Reading the interface of a minibinder for a Sulfurovum protein

The target is a transport-associated OB type 1 domain-containing protein from Sulfurovum, or possibly one domain of it.

Target sequence: MSRIIATIKKIESIDSLNVVTFVANGSRLTMVSLELGEDISLGRSVTLSCKPTSVALAKPEILQDDMQMLLSYANQITVTITSIDKGRLLSSVLLRFGDATLEALIITASLERMGFEAGDTAVALIKVSDLSILEVLDA

Starting binder, 73 residues: MTKEEIRELIEKVVDEGDEEALNELESIMSKADPVLGREISSLPTPEEKMEFIKDLYHLAGNFPEEIAEYLNQ

The predicted pose of the binder on its target:
Amino acid sequence: MSRIIATIKKIESIDSLNVVTFVANGSRLTMVSLELGEDISLGRSVTLSCKPTSVALAKPEILQDDMQMLLSYANQITVTITSIDKGRLLSSVLLRFGDATLEALIITASLERMGFEAGDTAVALIKVSDLSILEVLDA
Amino acid sequence: MTKEEIRELIEKVVDEGDEEALNELESIMSKADPVLGREISSLPTPEEKMEFIKDLYHLAGNFPEEIAEYLNQ
């Protein structure tokens, strides 16, 4: 489980559907949830979590010429690859996002095709349904 | 172990929640790929391990076949 400290910026609710916008490390993040705890309110700091199987990677070239607008991912964050642990089928890629460390599990064949190395810049792609609030932090 | 046998184990885990099949599959995955083995063994509950197997199937549609191929090398 990857963890990101974020501040709640906006909450939009229709019935049980909640769309929550955060700021983390200078980037905007979006989550969708059917349940929010009673202590979830504007300005609160939270720990967000995501599964490593839910983190996709794109080459940094998508940052050019508004190519990010061509993807339906609401969460497109610039990261640095800090290490790669390459298995036979599956590779674990550790990422730095500001003060957060994330993990992406990528099929090794895809990693090799993309040519990522430690130290490279990448864009992490995370669906809104793949972020969760793990806990609310005290002020 | 054959591709069909591995697929059967995965189906027992995913469709039936079979914990004995889960334990056998975890052992198989650890032998096939150290990264797979580390990732599944680090999960604290059978439910989380079963979810991981489901997520891997969505990540790569031929995942059962790839595991079988590596195990037989």

The site on the target includes a loop, Gly87 to Leu89, and strands bearing the nonpolar Leu90, Leu105 and Ile107 and the acidic Asp85 and Glu103. Lys51, Pro52 and Thr53 form another part of it. All structures and binding outcomes here are computed predictions, not experimental measurements.

Each design makes replacements in the best binder so far, called the parent sequence, and is compared with it.

Does Arg7Lys make the binder stick better to the target?

Prediction: No, binding stays roughly where it was, and the parent sequence is kept. Neither side chain makes a lasting target contact from the binder's first helix, and both are positively charged.

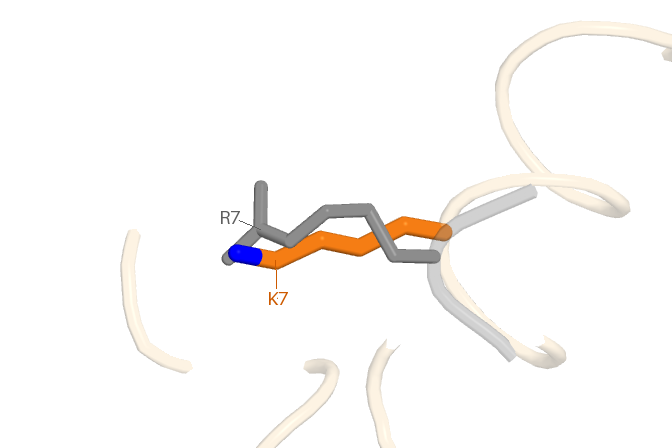
Arg7Lys, with the old side chain gray and the new one orange; target residues, blue in other close-ups, are too distant to be drawn. These views use one predicted model apiece and draw its polar contacts as dashes; the discussion ignores those that don't recur across predictions.

Is the variant with Leu36Val, Glu39Gln, Asp55Ala and Leu59Phe going to bind the target worse?

Prediction: Yes, far worse, and it is dropped. Binder Gln39 gains a hydrogen bond to target Glu103, while Val36 and Phe59 still touch target Leu90 and Ile107, respectively. Binder Ala55, however, loses the salt bridge to target Lys51 and the hydrogen bond to Thr53. That loss is a plausible cause, though no replacement is tested alone.

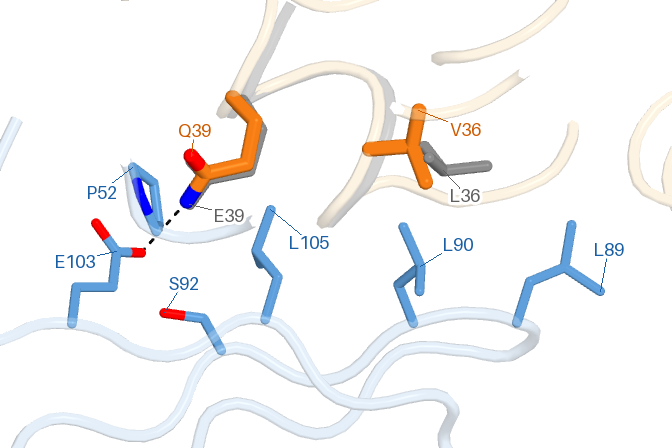
Glu39Gln and Leu36Val near target Leu89, Leu90, Glu103 and Leu105.

Does Asp33Leu raise binding?

Prediction: It doesn't; it lowers it sharply, and the aspartate stays. From a binder loop, Asp33 hydrogen-bonds to the backbone of target Arg88, Leu89 and Leu90. A leucine side chain cannot accept such bonds, which may explain why this design has no reliable placement on the target.

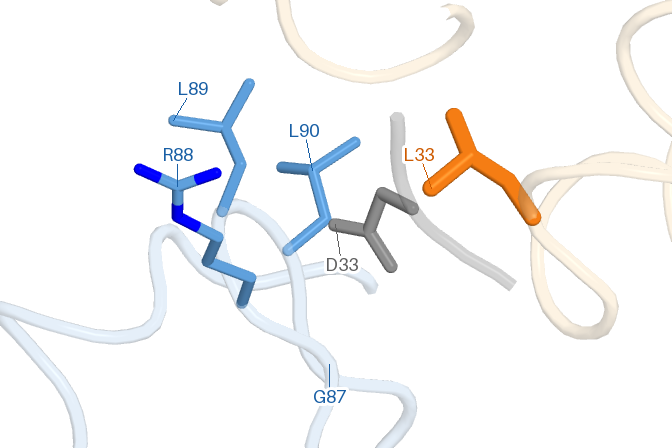
Asp33Leu beside target Gly87 through Leu90.

What would you expect if Glu39Asp were applied to the binder?

Prediction: Expect much weaker binding, so the parent sequence stands. Glu39, in the binder's third helix, rests against target Leu105 near the like-charged Glu103. Aspartate keeps the charge but is one carbon shorter and may pack less well. The model cannot place this design with confidence, so the cause is uncertain.

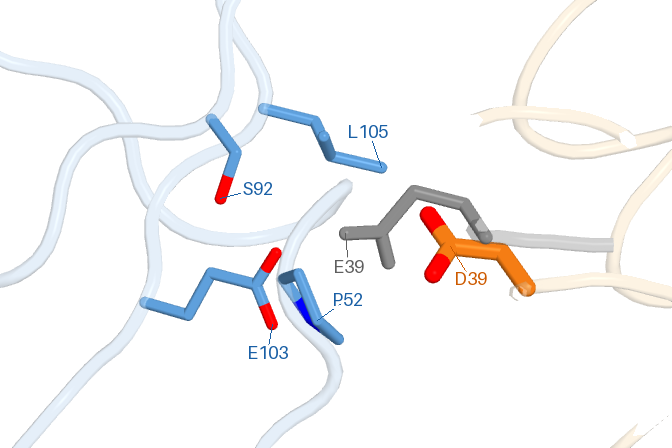
Glu39Asp with target Pro52, Ser92, Glu103 and Leu105.

Briefly: Leu36Ile and binding?

Prediction: Improves it, and this becomes the parent sequence. In the binder's third helix, Leu36 touches only target Leu90, whereas Ile36 also reaches Leu89. Isoleucine is the same size but branches nearer the backbone, a shape that seems to fit this pair of leucines better.

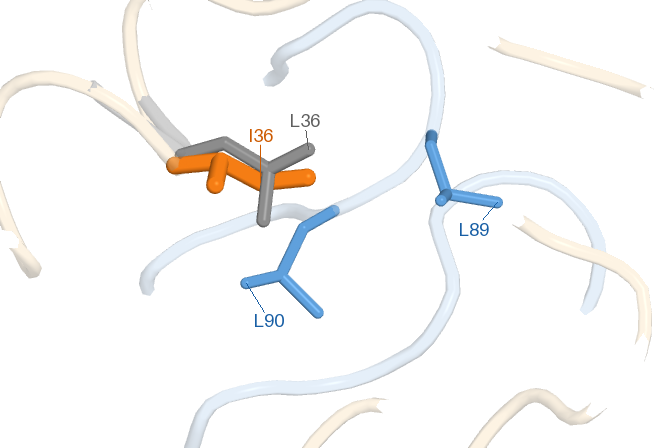
Leu36Ile beside target Leu89 and Leu90.

Are Asp33Ser, Ile36Val, Arg38Tyr and Phe52Met together likely to harm binding?

Prediction: Yes, likely very harmful, and none is kept. No dependable bound arrangement emerges. The replacements put at risk binder Asp33's hydrogen bonds, Ile36's leucine contacts, Arg38's salt bridge with target Asp85, and Phe52's packing against target Thr53 and Leu105. Their effects cannot be separated.

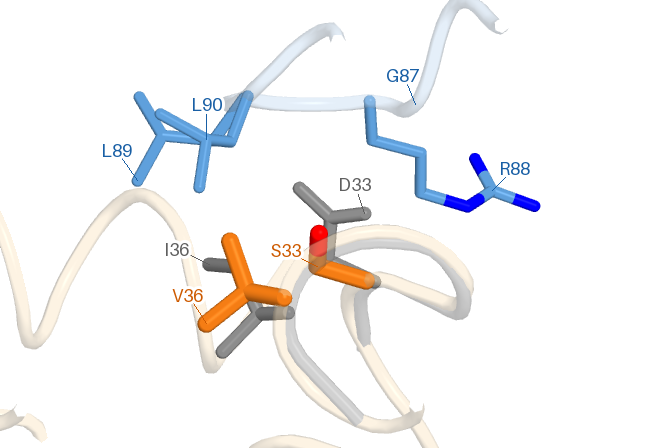
Asp33Ser and Ile36Val, laid onto the earlier design's pose, with target Gly87 through Leu90.

Does Glu66Asp help the binder hold the target?

Prediction: No, binding stays about the same, and the parent sequence is unchanged. Either acid touches target Leu89 from the binder's fifth helix, so the length appears to matter little. Binder Asp33 also gains a contact with that leucine, without evident benefit.

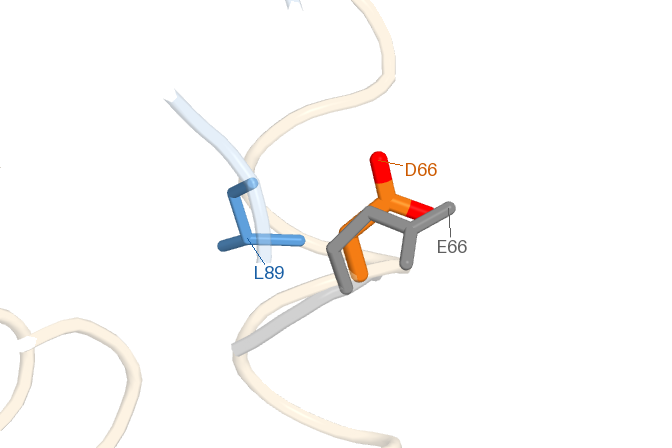
Glu66Asp next to target Leu89.

Is the Asp33Thr variant going to bind worse?

Prediction: Yes, much worse, and it is set aside. Its position on the target is unresolved. Threonine can form hydrogen bonds, but its neutral hydroxyl is probably a poor substitute for the carboxylate that holds the backbone of target Leu89 and Leu90.

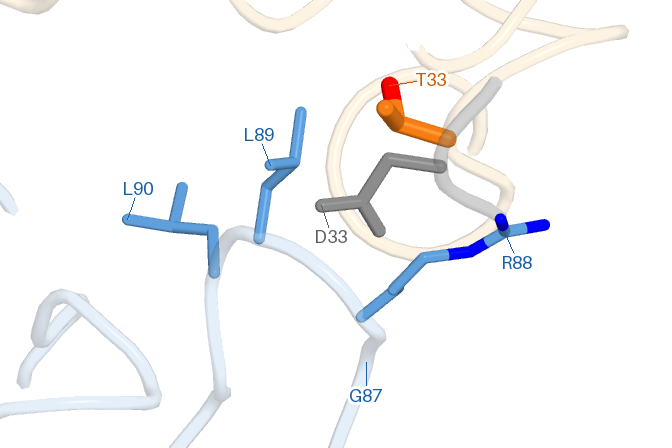
Asp33Thr with target Gly87 through Leu90.

Does Asp33Gly raise binding?

Prediction: It doesn't; it lowers it greatly, so aspartate remains. With no side chain, binder Gly33 keeps no stable contact with the target, and binder Phe52 leaves target Leu105. New contacts elsewhere, including a hydrogen bond from binder Gln73 to target Arg88, apparently cannot compensate.

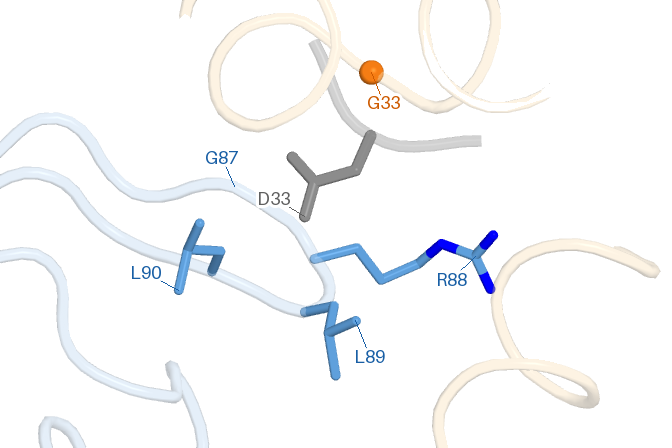
Asp33Gly near target Gly87 through Leu90.

What would you expect from Glu39Phe?

Prediction: Expect weaker binding, so glutamate is retained. The ring removes a like-charge pairing and lies against target Pro52, Glu103 and Leu105, but binder Ile36 loses touch with target Leu89. The added bulk may shift the third helix enough to outweigh any local gain.

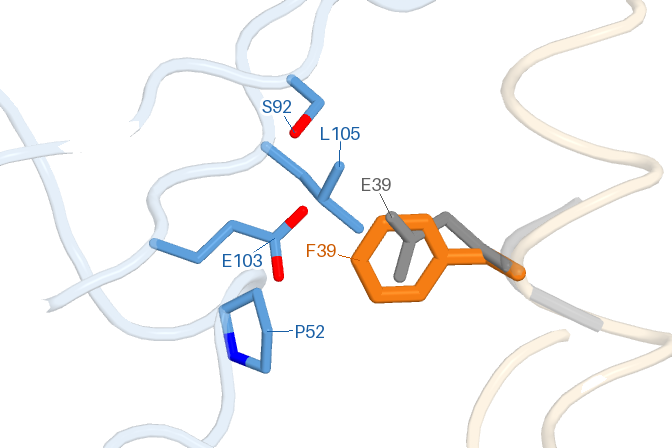
Glu39Phe among target Pro52, Ser92, Glu103 and Leu105.

Briefly: what does combining Val14Ile, Lys54Val, Glu69Lys and Tyr70Phe do to binding?

Prediction: Improves it, and all four enter the parent sequence. Only position 70, in the binder's fifth helix, steadily contacts the target. Tyrosine there touches target Arg88, while phenylalanine, lacking the hydroxyl, also meets the nonpolar Leu89. Binder Asp55 gains a hydrogen bond to target Thr53 as well. Either gain could help, but no single replacement can take the credit.

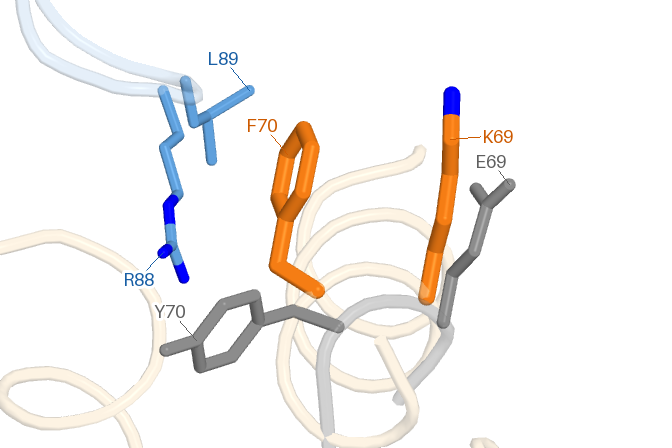
Tyr70Phe and Glu69Lys with target Arg88 and Leu89.

Is the combination of Glu51Asp, Phe52Arg, Leu59Glu and Phe70Ala likely to be harmful to binding?

Prediction: Yes, likely severely, and it is discarded. The model finds no convincing complex. Charges replace binder side chains that lay against target Leu105 and Ile107, the ring against target Arg88 and Leu89 disappears, and the acid paired with target Lys51 is shortened. Any of these could contribute.

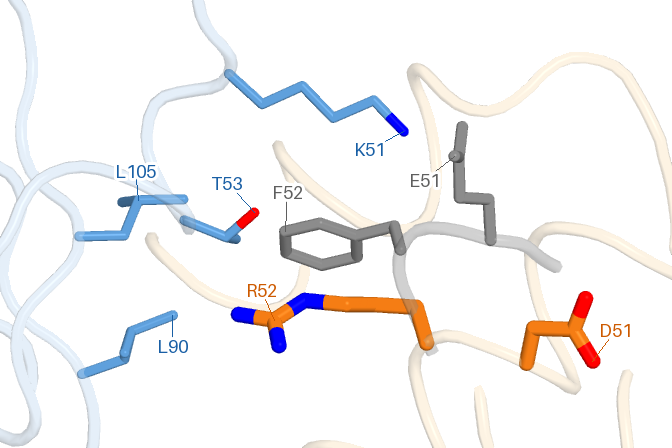
Phe52Arg and Glu51Asp near target Lys51, Thr53, Leu90 and Leu105.

Do Ala32Lys, Arg38Asn, Leu56Phe and Glu66Trp together make the binder stick better?

Prediction: No, they make binding far worse, and the parent sequence stands. How this design would sit is unclear. Asparagine cannot keep the salt bridge to target Asp85, and the larger rings may crowd target Leu89 and Leu90, but neither explanation is isolated.

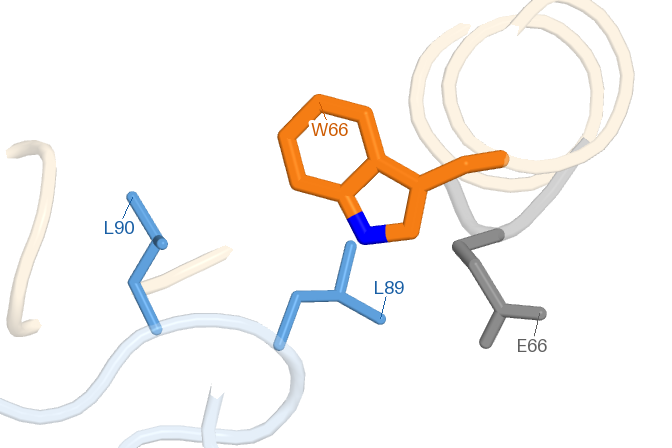
Glu66Trp beside target Leu89 and Leu90.

Will the Ala60Glu variant bind the target worse?

Prediction: Yes, worse, so alanine stays. Both residues touch target Ile107 from a binder loop, and the contacts alone do not explain the decline. Placing a charge against a nonpolar side chain may be costly.

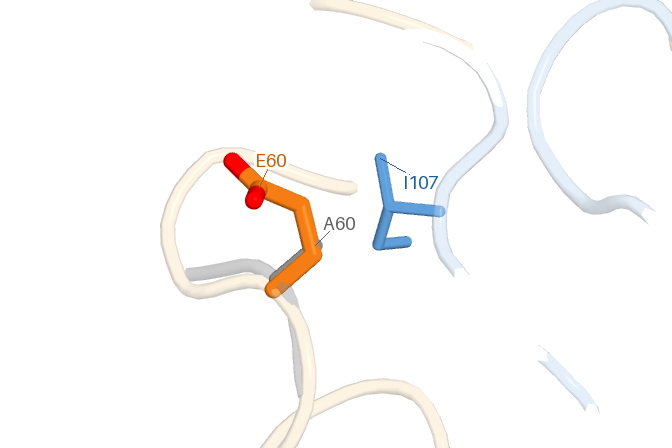
Ala60Glu next to target Ile107.

Does Ala32Phe raise binding?

Prediction: It does, and it joins the parent sequence. This position in the binder's second helix keeps its backbone hydrogen bond to target Arg88, and the ring adds packing against Arg88 and Leu89. Binder Ala60 now reaches target Leu89, while binder Glu66 and Phe70 lose it. The ring's coverage of the target loop probably makes the exchange worthwhile.

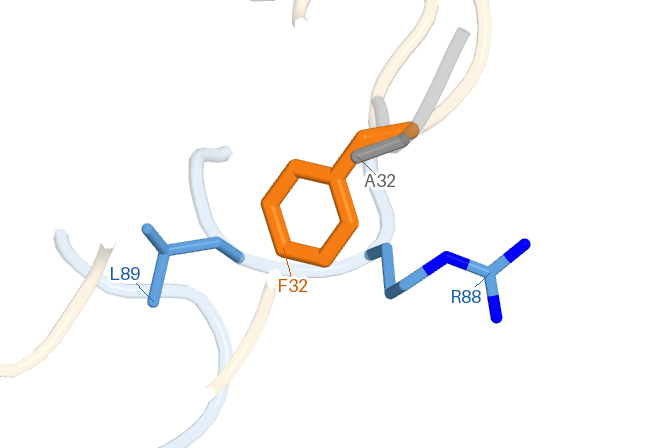
Ala32Phe with target Arg88 and Leu89.

What would you expect if Phe52Tyr were applied?

Prediction: Expect weaker binding, so phenylalanine is kept. The ring, in the binder's fourth helix, still meets target Leu105 but no longer Thr53. That threonine also loses its hydrogen bond with binder Asp55 and its contact with binder Leu59, suggesting that the added hydroxyl unsettles the whole patch.

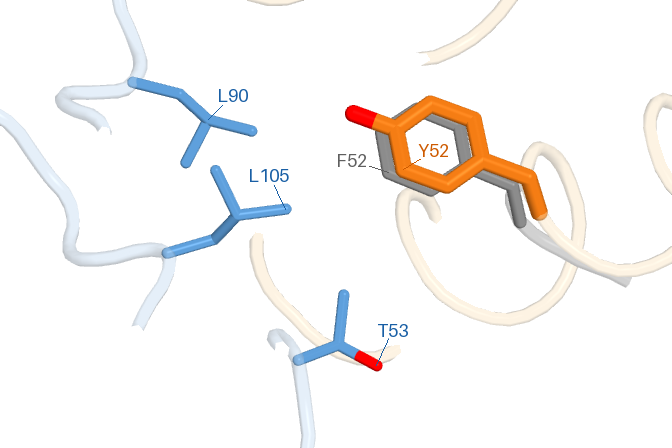
Phe52Tyr near target Thr53, Leu90 and Leu105.

Briefly: Val35Glu and binding?

Prediction: Impairs it greatly, and valine stays. From the binder's third helix, Val35 nestles among target Asp85, Gly87, Leu90 and Ser91. Glutamate touches target Leu90 and Ser92 and brings a negative charge close to Asp85. Repulsion and lost packing probably both count.

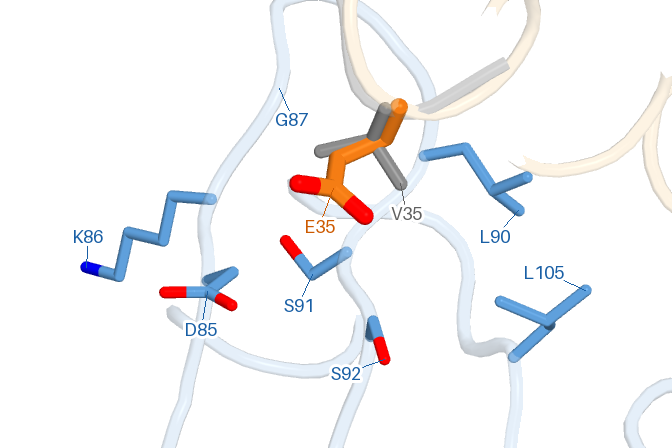
Val35Glu among target Asp85, Gly87, Leu90, Ser91 and Ser92.

Is Asp33Phe likely to be harmful to binding?

Prediction: Yes, likely very harmful, and it is not kept. The ring touches target Arg88 and Leu89 but gives up the backbone hydrogen bonds. Binder Phe32 and Ile36 also lose their packing against that loop. Nonpolar contact seems unable to replace the aspartate's bonds.

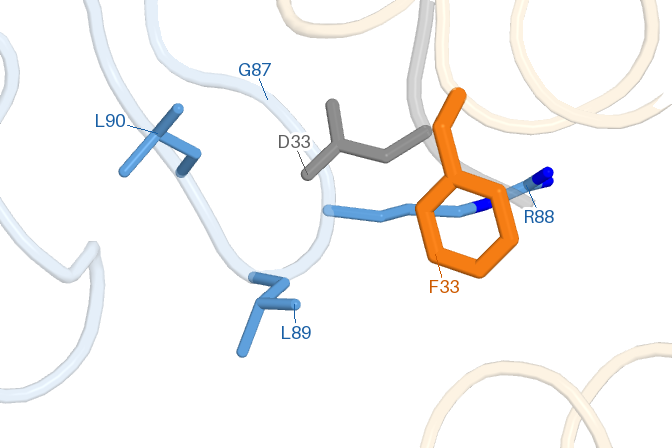
Asp33Phe beside target Gly87 through Leu90.

The best design carries Val14Ile, Ala32Phe, Leu36Ile, Lys54Val, Glu69Lys and Tyr70Phe. It is predicted to bind far better than the starting binder, with a confidently modelled interface.

Final sequence: MTKEEIRELIEKVIDEGDEEALNELESIMSKFDPVIGREISSLPTPEEKMEFIVDLYHLAGNFPEEIAKFLNQ

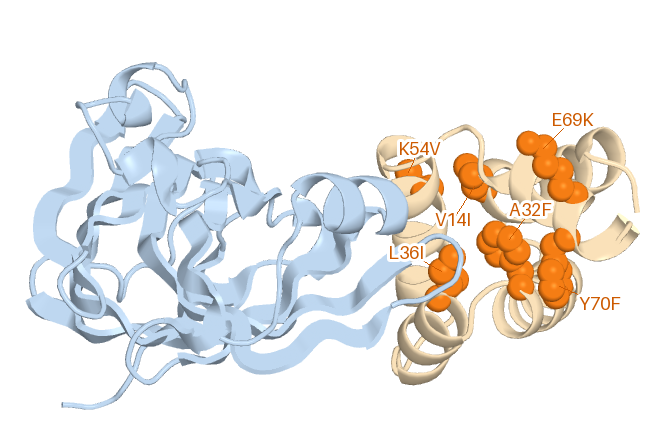
The final complex, with the target pale blue, the binder pale orange and side chains that differ from the start as orange spheres.

The predictions favor an aspartate at binder position 33, bonded to the backbone of target Arg88 to Leu90. Leucine, threonine, glycine and phenylalanine each fare far worse there. Around it they favor nonpolar binder side chains: aromatic Phe32 against target Arg88 and Leu89, branched Ile36 against target Leu89 and Leu90, and compact Val35. Binder Leu56 and Phe70 add packing, though neither is tested alone.

Across the rest of the site, they favor binder Phe52 against target Thr53 and Leu105, small Ala60 beside target Ile107, and glutamate over aspartate or phenylalanine at position 39. The best design also keeps salt bridges from binder Arg38 to target Asp85 and from binder Glu51 and Asp55 to target Lys51, whose separate worth is untested. The predictions argue against acids at binder positions 35 and 60, a hydroxyl on the ring at 52, and trading the hydrogen bonds at 33 for bulk.